Minibinder variants against the Veg protein

The target is the Veg protein from Bacillota.

Target sequence: MTANGRICGKIGIFWGEKGKNRGMIRQNHDIASVKRTIADYFRSKVDVTVDLGRNKVLSYRGELSGVYPALFTVRPDDDRFLGKTSYSYAEVLCGSVKVTPAQ

Starting binder sequence: SEEAIERFMDALFRFIAQYLSDPDEADEVSFDLGRYIKDLLNEEPGISLRAFAREVLDWFEENGYHALAEAYKRFARRELQ

Predicted complex (target, then binder):
């Protein structure tokens, strides 16, 4: 079905398209769509949830501070935050990282 | 500083897109470099701009992008000035 990888660490799969769409639902299931969504959050407050594996999740609020071709960065509201703050769009696509508007 | 690295990254990805005339190749290099940079920034959150610029150079050389590495040296000297 989708050409994108279903497992985060195995993103070698490309997405070809189109059926013909008619399945208009695939807009957020490729890297380009994820990047556009993240770019809309630039300089906005976001809630970030990172899947750490083993049923552990880390969540924090911050500002989407940088958007680049292959990665984005979030500046945490809490300066004492010590977790990861740089992410790839593939991590969002595969669900390892979730980014939602805070307001 | 984080702002200096952010500005450098903006310029870096523009440099790659300008240097590599084939847009598919430029996208591929930018994507692969971006994955490396993501890991680098997460592993060394206090990295200095000069150290960051050197890690990027090493990445180009380690991955066989020798012509791009030479052009990057000139780019980086201008940006670090």
């Amino acid at each position: 079905m989708t050409a994108n990888g279903r497992i985060c660490g195995k993103i070698g799969i490309f997405w070809g398209e189109k059926g013909k769409n008619r399945g208009m639902i695939r807009q957020n299931h490729d890297i380009a769509s994820v990047k556009r969504t993240i770019a809309d959050y630039f300089r906005s407050k976001v809630d970030v949830t990172v899947d750490l594996g083993r049923n552990k999740v880390l969540s924090y609020r911050g500002e989407l501070s940088g958007v680049y071709p292959a990665l984005f960065t979030v500046r945490p509201d809490d300066d004492r935050f010590l977790g990861k703050t740089s992410y790839s769009y593939a991590e969002v696509l595969c669900g390892s990282v979730k980014v939602t508007p805070a307001q | 500083s984080e702002e200096a690295i952010e500005r450098f990254m903006d310029a870096l990805f523009r440099f790659i897109a300008q240097y590599l005339s084939d847009p598919d190749e430029a996208d591929e290099v930018s994507f692969d470099l971006g994955r490396y940079i993501k890991d680098l920034l997460n592993e060394e959150p206090g990295i200095s701009l000069r150290a960051f610029a050197r890690e990027v150079l090493d990445w180009f050389e380690e991955n066989g992008y020798h012509a791009l590495a030479e052009a990057y040296k000139r780019f980086a000297r201008r940006e670090l000035q």

Every structure here, and every call on whether a change strengthens, weakens or preserves binding, is computed rather than measured.

Introduced into the starting design, which is the first parent, F13R produces a large loss in predicted binding. Phe13, on the binder's first helix, rests against target Tyr68, Pro69 and Leu71. With arginine there, the binder cannot be placed reliably on the target. A charged, flexible side chain is probably a poor substitute for an aromatic ring on this largely nonpolar patch.

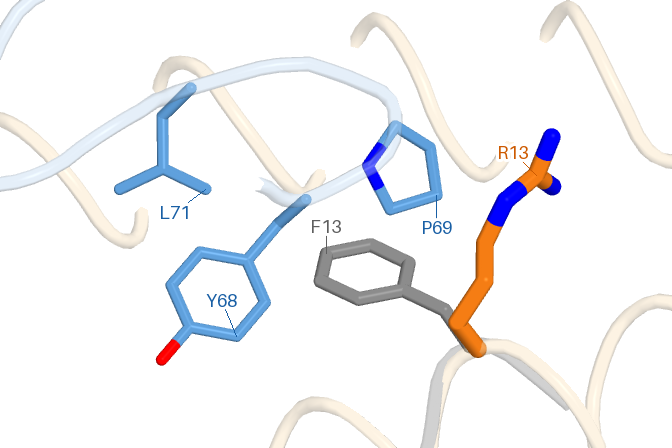
F13R laid onto the parent's pose, with the old side chain in gray, the new one in orange and target Tyr68, Pro69 and Leu71 in blue. Here and below, any dashes link polar atoms that lie close in one sampled model; a bond that most other predictions lack is treated as absent in the text.

Were the binder to take on R35Q, the expected result would be an improvement in binding. Arg35, on the second helix, only grazes target Ala70, whereas Gln35 forms a hydrogen bond to that residue's backbone. The shorter, neutral amide seems to fit the edge of this target loop better. R35Q is carried forward, and this variant becomes the parent.

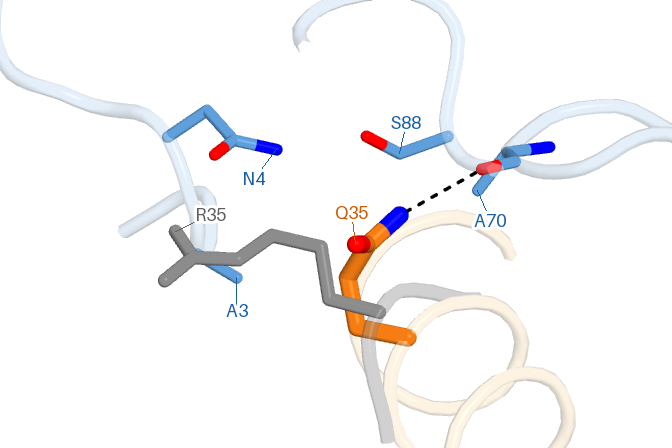
R35Q with target Ala3, Asn4, Ala70 and Ser88.

The E2M+G34E variant is predicted to be a far worse binder than the parent. Binder Glu2 forms a salt bridge with target Arg75, and binder Gly34 lightly touches target Ala70 and Leu71. The variant has no dependable bound arrangement. Glycine may let the helix approach the loop more closely than glutamate would allow, but the effects of the two changes are not separated here.

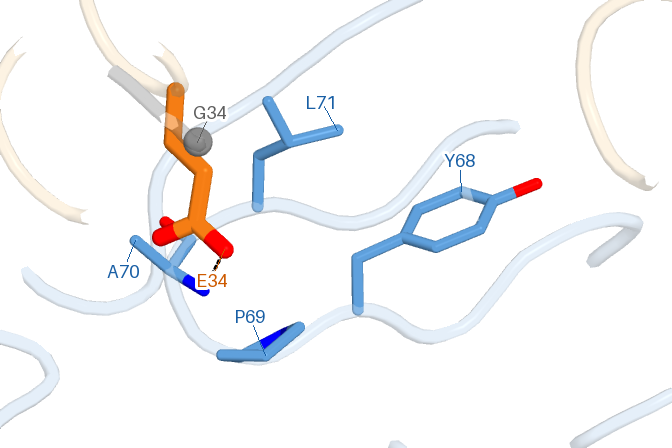
G34E with target Tyr68, Pro69, Ala70 and Leu71.

The computed annotation for E6Y+M9V is strongly affinity-reducing. In the parent, Glu6 makes a hydrogen bond to target Ser65 and a salt bridge with target Arg75, while Met9 lies against target Tyr68. No convincing complex emerges for the variant. Tyrosine cannot supply the negative charge, and valine is shorter than methionine and less suited to a helix, so either change could be responsible.

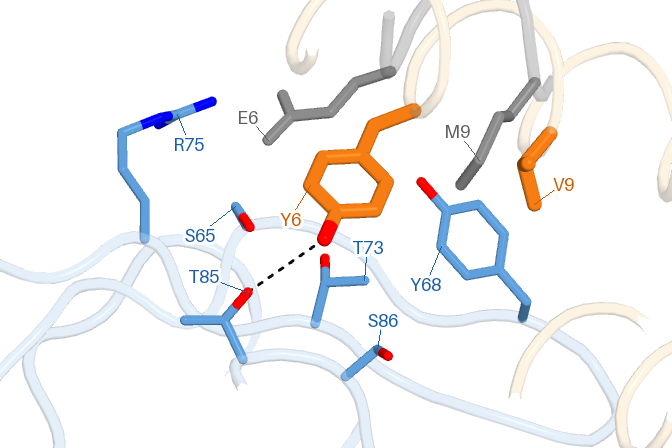
E6Y+M9V with target Ser65, Tyr68, Thr73, Arg75, Thr85 and Ser86.

Introduced into the parent, F13L+L41Q produces a large drop in modelled binding. Leucine keeps binder position 13 nonpolar but lacks the broad ring that covers target Tyr68, Pro69 and Leu71. Glutamine puts a polar group where binder Leu41 brushes target Leu71, Thr73 and Ser86. The variant's placement is uncertain, so thinner nonpolar cover around Leu71 is only a possible explanation.

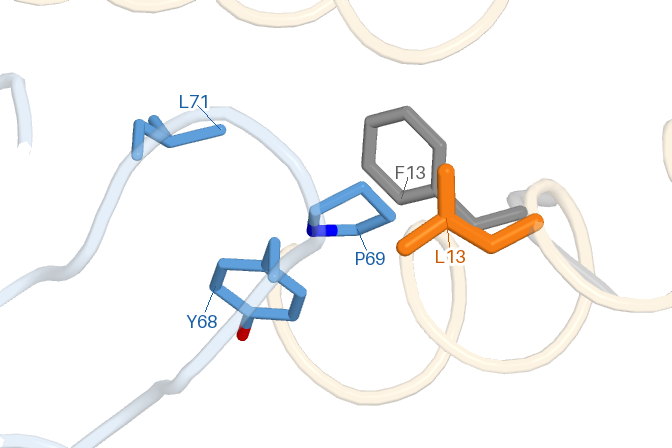
F13L laid onto the parent's pose, with target Tyr68, Pro69 and Leu71.

Were the parent to take on M9I+N42Y, the predicted result would be a severe loss of binding. Binder Asn42 sits against target Lys84 and Ser86 and hydrogen-bonds to the backbone of Thr85 and Ser86, while binder Met9 meets target Tyr68. The variant finds no clear position on the target. Tyrosine is unlikely to reproduce the small amide's bonds, and the branched isoleucine may add to the damage.

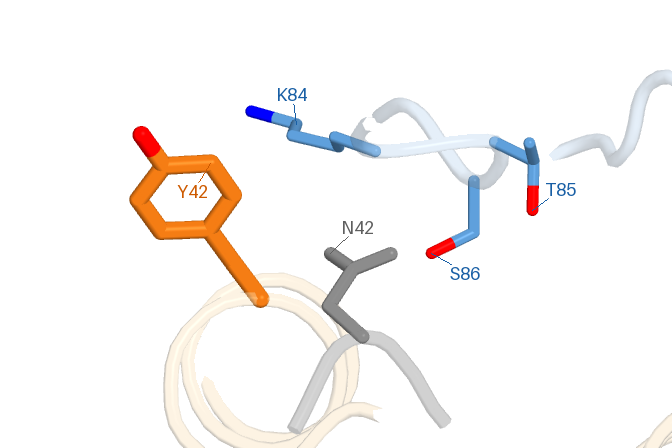
N42Y with target Lys84, Thr85 and Ser86.

Against the target, the E2D+F13L variant is computed to bind far less well than the parent. Aspartate keeps the charge that binder Glu2 offers target Arg75, though with less reach, and leucine again takes the ring away from target Tyr68, Pro69 and Leu71. There is no trustworthy model of the new contacts. Both variants containing F13L fare badly, which casts suspicion on it, although neither tests it alone.

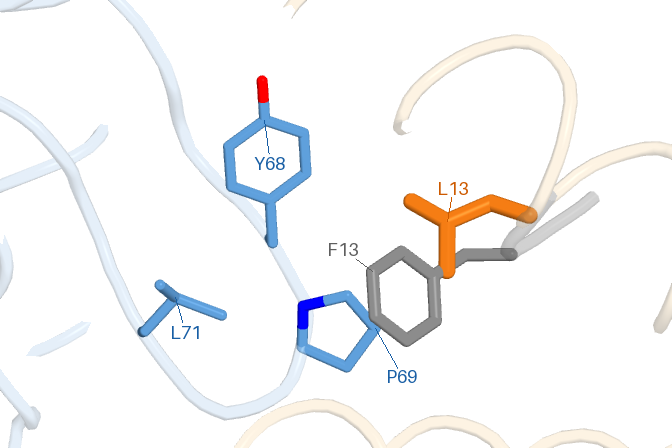
F13L with target Tyr68, Pro69 and Leu71.

The prediction marks E2M+K38G as strongly affinity-reducing. Binder Lys38 lies along target Leu71, Ser86, Tyr87 and Ser88 and ends in a salt bridge with Glu91. Glycine keeps only a faint touch on Leu71 and Ser86. Binder Met2 gives up the salt bridge with target Arg75 and just reaches Thr73. Elsewhere, binder Glu6 gains a hydrogen bond to target Thr73, and binder Gln35 loses its bond to target Ala70. Removing the lysine is plausibly the greater cost, since it supplies both packing and charge pairing.

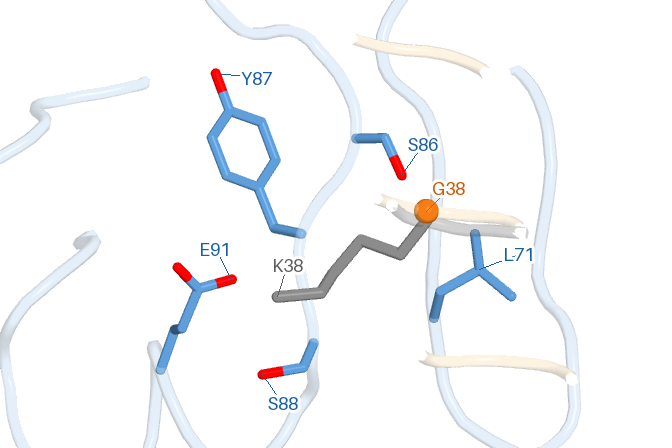
K38G with target Leu71, Ser86, Tyr87, Ser88 and Glu91.

Introduced into the parent, F60L produces a gain in predicted binding. Position 60 is on the binder's third helix, and neither phenylalanine nor leucine makes lasting contact with the target. The only interface difference is that binder Ser30 no longer rests on target Pro69, so the contacts do not explain the gain. An adjustment in how the binder's helices fit together is one possibility. F60L joins R35Q in the parent.

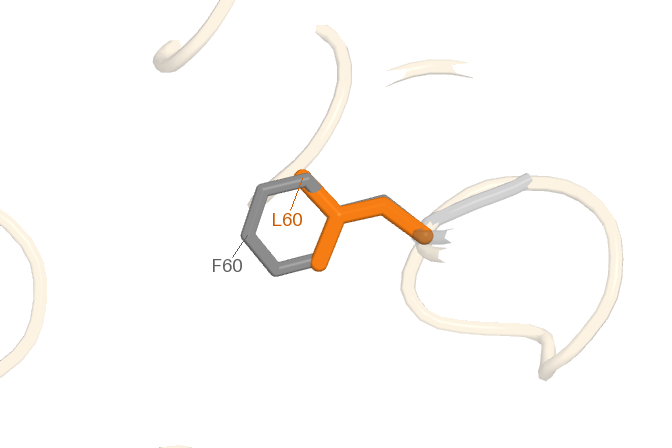
F60L, with the old binder laid onto the new pose and no target residue near enough to draw.

Were the binder to take on E2S+N42I, a large loss of binding would be expected. Serine cannot replace the salt bridge from binder Glu2 to target Arg75. Isoleucine has no side-chain group to make the hydrogen bonds from binder Asn42 to the backbone of target Thr85 and Ser86. The variant cannot be positioned with confidence, and either loss may contribute.

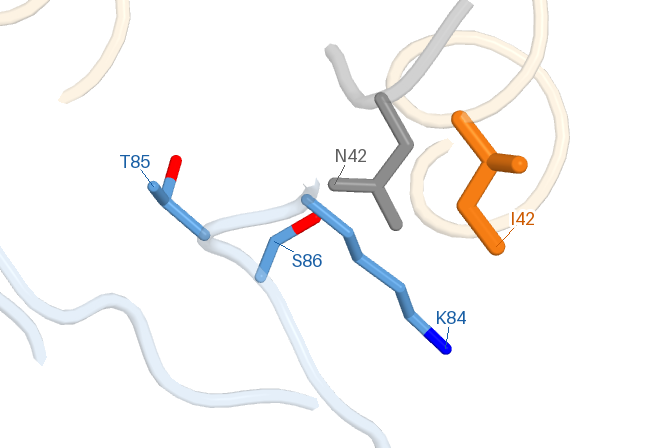
N42I with target Lys84, Thr85 and Ser86.

The N42Y variant is modelled as a far worse binder than the parent. This time the change at position 42 stands alone, and it is enough to leave the binder without a well-defined place on the target. The target loop from Lys84 to Ser86 appears to need a compact side chain that can bond to its backbone, as Asn42 does. Tyrosine has a hydroxyl, but carries it at the far end of a bulky ring.

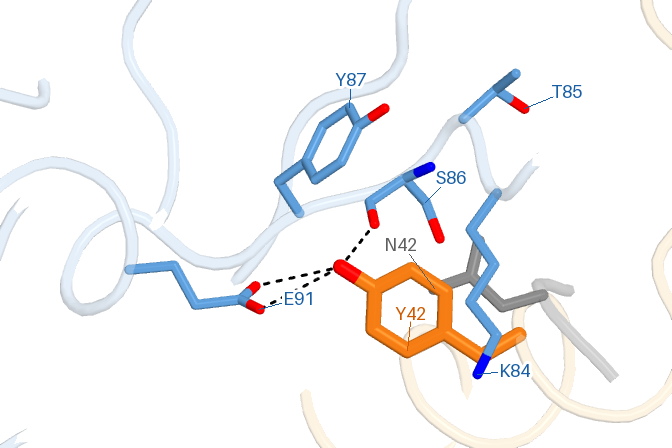
N42Y with target Lys84, Thr85, Ser86, Tyr87 and Glu91.

The computed annotation for Q35R is strongly affinity-reducing. Restoring the starting arginine trades the hydrogen bond to the backbone of target Ala70 for a glancing contact, and binder Glu2 loses its salt bridge with target Arg75. Binder Ser30 returns to target Pro69, and binder Lys38 and Asn42 gain hydrogen bonds to target Ser86, but these evidently do not compensate. The comparison favors glutamine over arginine both with and without F60L.

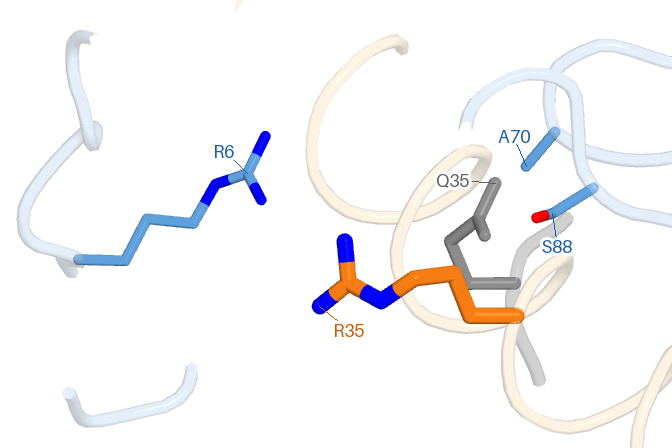
Q35R with target Arg6, Ala70 and Ser88.

Introduced into the parent, E2L+K38T produces a steep fall in predicted binding. Of the lysine's contacts, binder Thr38 keeps only target Tyr87, losing the salt bridge with Glu91. Binder Leu2 skims target Val74 and Thr85 in place of pairing with Arg75. Binder Glu6 gains hydrogen bonds to target Tyr68 and Thr73, and binder Leu41 settles on target Ser86, but binder Asn42 stops packing there and Gln35 loses its bond to target Ala70. As with K38G, the missing lysine is a likely cause that the variant does not isolate.

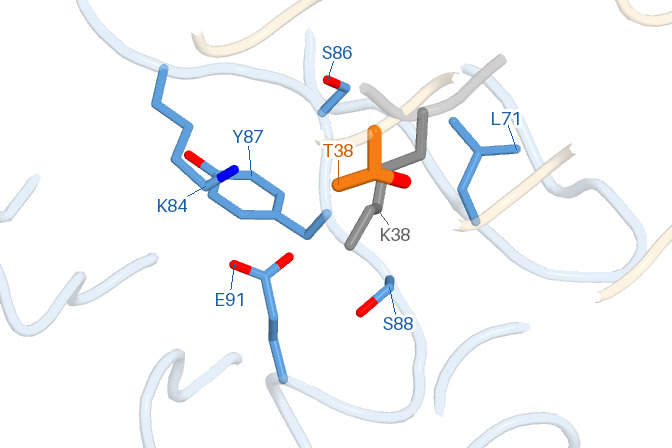
K38T with target Leu71, Lys84, Ser86, Tyr87, Ser88 and Glu91.

Were the parent to take on E2M+Q35M, the predicted result would be a large improvement in binding. Binder Met35 exchanges the hydrogen bond to target Ala70 for packing against Ser88, which suggests that a flexible, uncharged side chain can serve here without a polar tip. Binder Met2 loses the salt bridge with target Arg75 and only brushes Thr73. Meanwhile, binder Glu6 gains packing on target Ser65, a hydrogen bond to Thr73 and a backbone hydrogen bond with Tyr68. The gain cannot be assigned to either change alone, but it shows that the Glu2 salt bridge is dispensable in this setting. Both changes are carried forward alongside F60L.

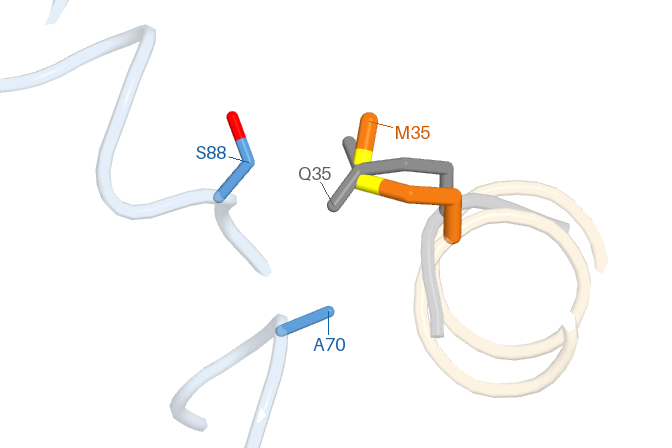
Q35M with target Ala70 and Ser88.

Against the target, the L41Q variant is predicted to be a worse binder than the parent. Binder Leu41 makes only marginal contact with target Ser86, whereas Gln41 hydrogen-bonds to it. Binder Met2 also gains packing on target Arg75, and binder Lys38 on target Glu91. These added contacts do not account for the loss. The new bond may fail to repay the cost of taking an amide out of water, or leucine may better support the binder's fold.

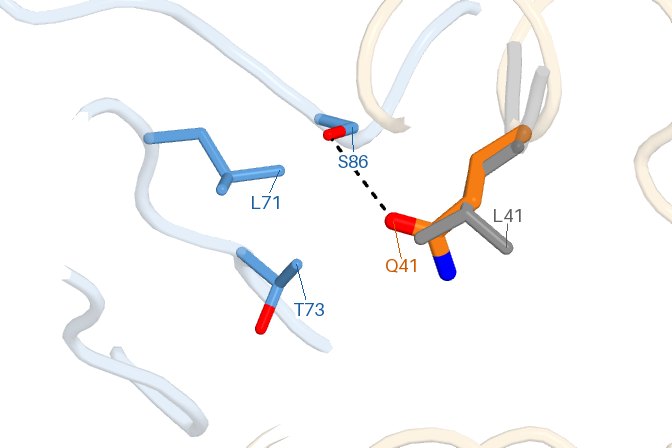
L41Q with target Leu71, Thr73 and Ser86.

The prediction marks M9W as affinity-reducing. Binder Met9 lies against target Tyr68, but Trp9 meets target Leu52 and Lys84, and the binder as a whole sits differently. The large, rigid ring system probably does not fit where methionine does, and the alternative arrangement appears less favorable.

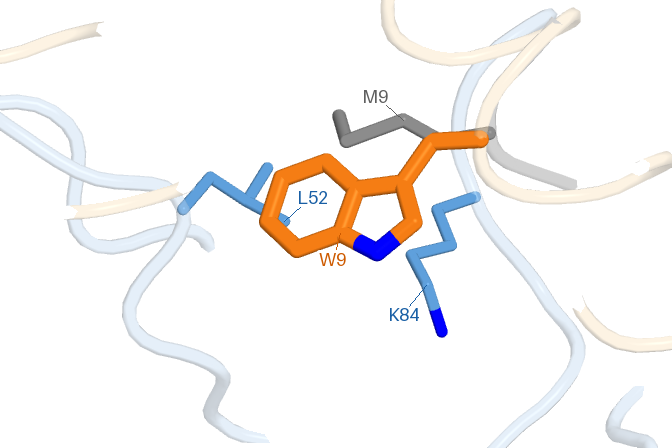
M9W, with the old binder laid onto the new pose, beside target Leu52 and Lys84.

Introduced into the parent, D10V+K38M produces a large loss in computed binding. Binder Asp10 has only slight contact with target Tyr68, while binder Lys38 is closely engaged with the target loop from Ser86 to Ser88 and with Glu91. The variant yields no reliable complex. Methionine resembles lysine's long stem but lacks its charge, which hints that the salt bridge matters, although valine could also unsettle the first helix.

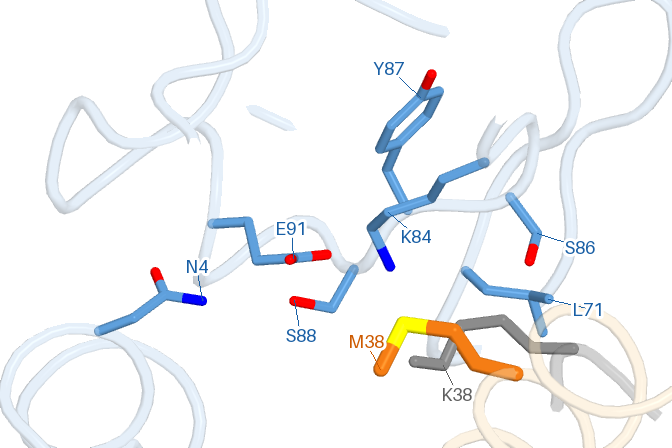
K38M with target Asn4, Leu71, Lys84, Ser86, Tyr87, Ser88 and Glu91.

Were the binder to take on E6P+D10G, the expected result would be a loss of binding. Binder Pro6 keeps the backbone hydrogen bond with target Tyr68 but loses glutamate's interactions with Ser65, Thr73 and Arg75. Binder Gly10, like the aspartate it replaces, only grazes Tyr68. Binder Met9 gains contact with target Leu71, while binder Ser30 leaves target Pro69. The lost polar contacts offer one explanation, and the tendency of proline and glycine to destabilize helices offers another.

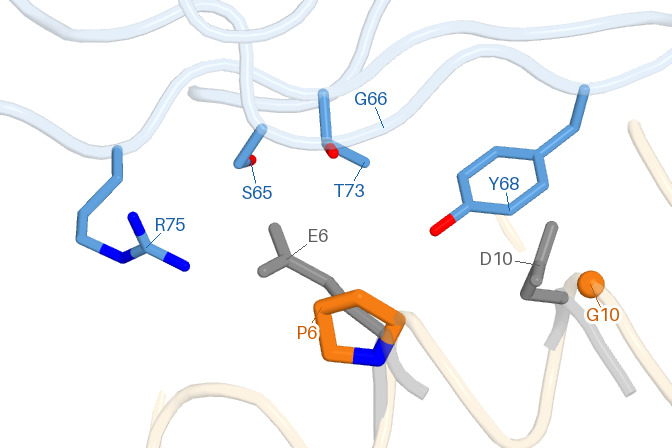
E6P+D10G with target Ser65, Gly66, Tyr68, Thr73 and Arg75.

The best design overall is E2M+R35M+F60L relative to the start. It is predicted to bind far better than the starting design, and its interface is modelled with confidence.

Final binder sequence: SMEAIERFMDALFRFIAQYLSDPDEADEVSFDLGMYIKDLLNEEPGISLRAFAREVLDWLEENGYHALAEAYKRFARRELQ

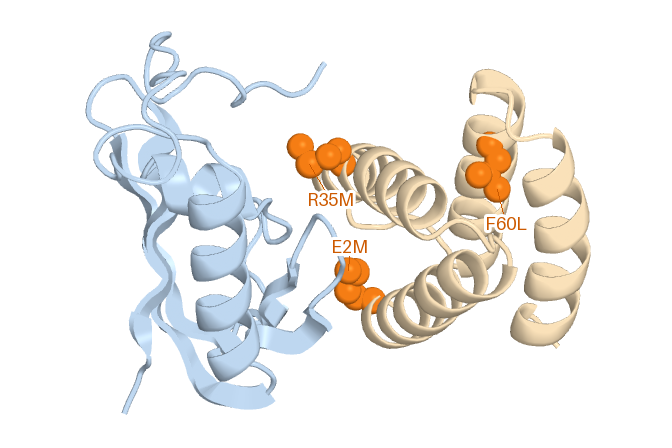
The whole final complex, with the target in pale blue, the binder in pale orange and the side chains that differ from the start as orange spheres.

The predictions favor a binder whose first two helices carry the interface. On the first helix, they favor an aromatic Phe13 over target Tyr68, Pro69 and Leu71, a flexible nonpolar Met9 against target Tyr68, and an acidic Glu6 that reaches target Ser65, Thr73 and Arg75. Position 2 need not be acidic. On the second helix, they favor the long, positive Lys38, which pairs with target Glu91, and the compact amide of Asn42, which bonds to the backbone of target Thr85 and Ser86. Position 35 does better uncharged, with glutamine ahead of arginine, and methionine, tested only together with Met2, in the best design. Binder Ser30, Phe31 and Asp39 add packing on target Pro69, Ala70 and Met1, respectively, but are not varied. Leucine is preferred to glutamine at 41 and to phenylalanine at 60, for reasons the contacts leave open.

Single changes argue against arginine at binder positions 13 and 35, tryptophan at 9 and tyrosine at 42. Paired changes argue, less directly, against shrinking Phe13, shortening or neutralizing Lys38, putting glutamate in place of Gly34, and placing proline, glycine, valine or isoleucine on the contact face of the first helix. An added hydrogen bond is not by itself a reason to expect tighter binding.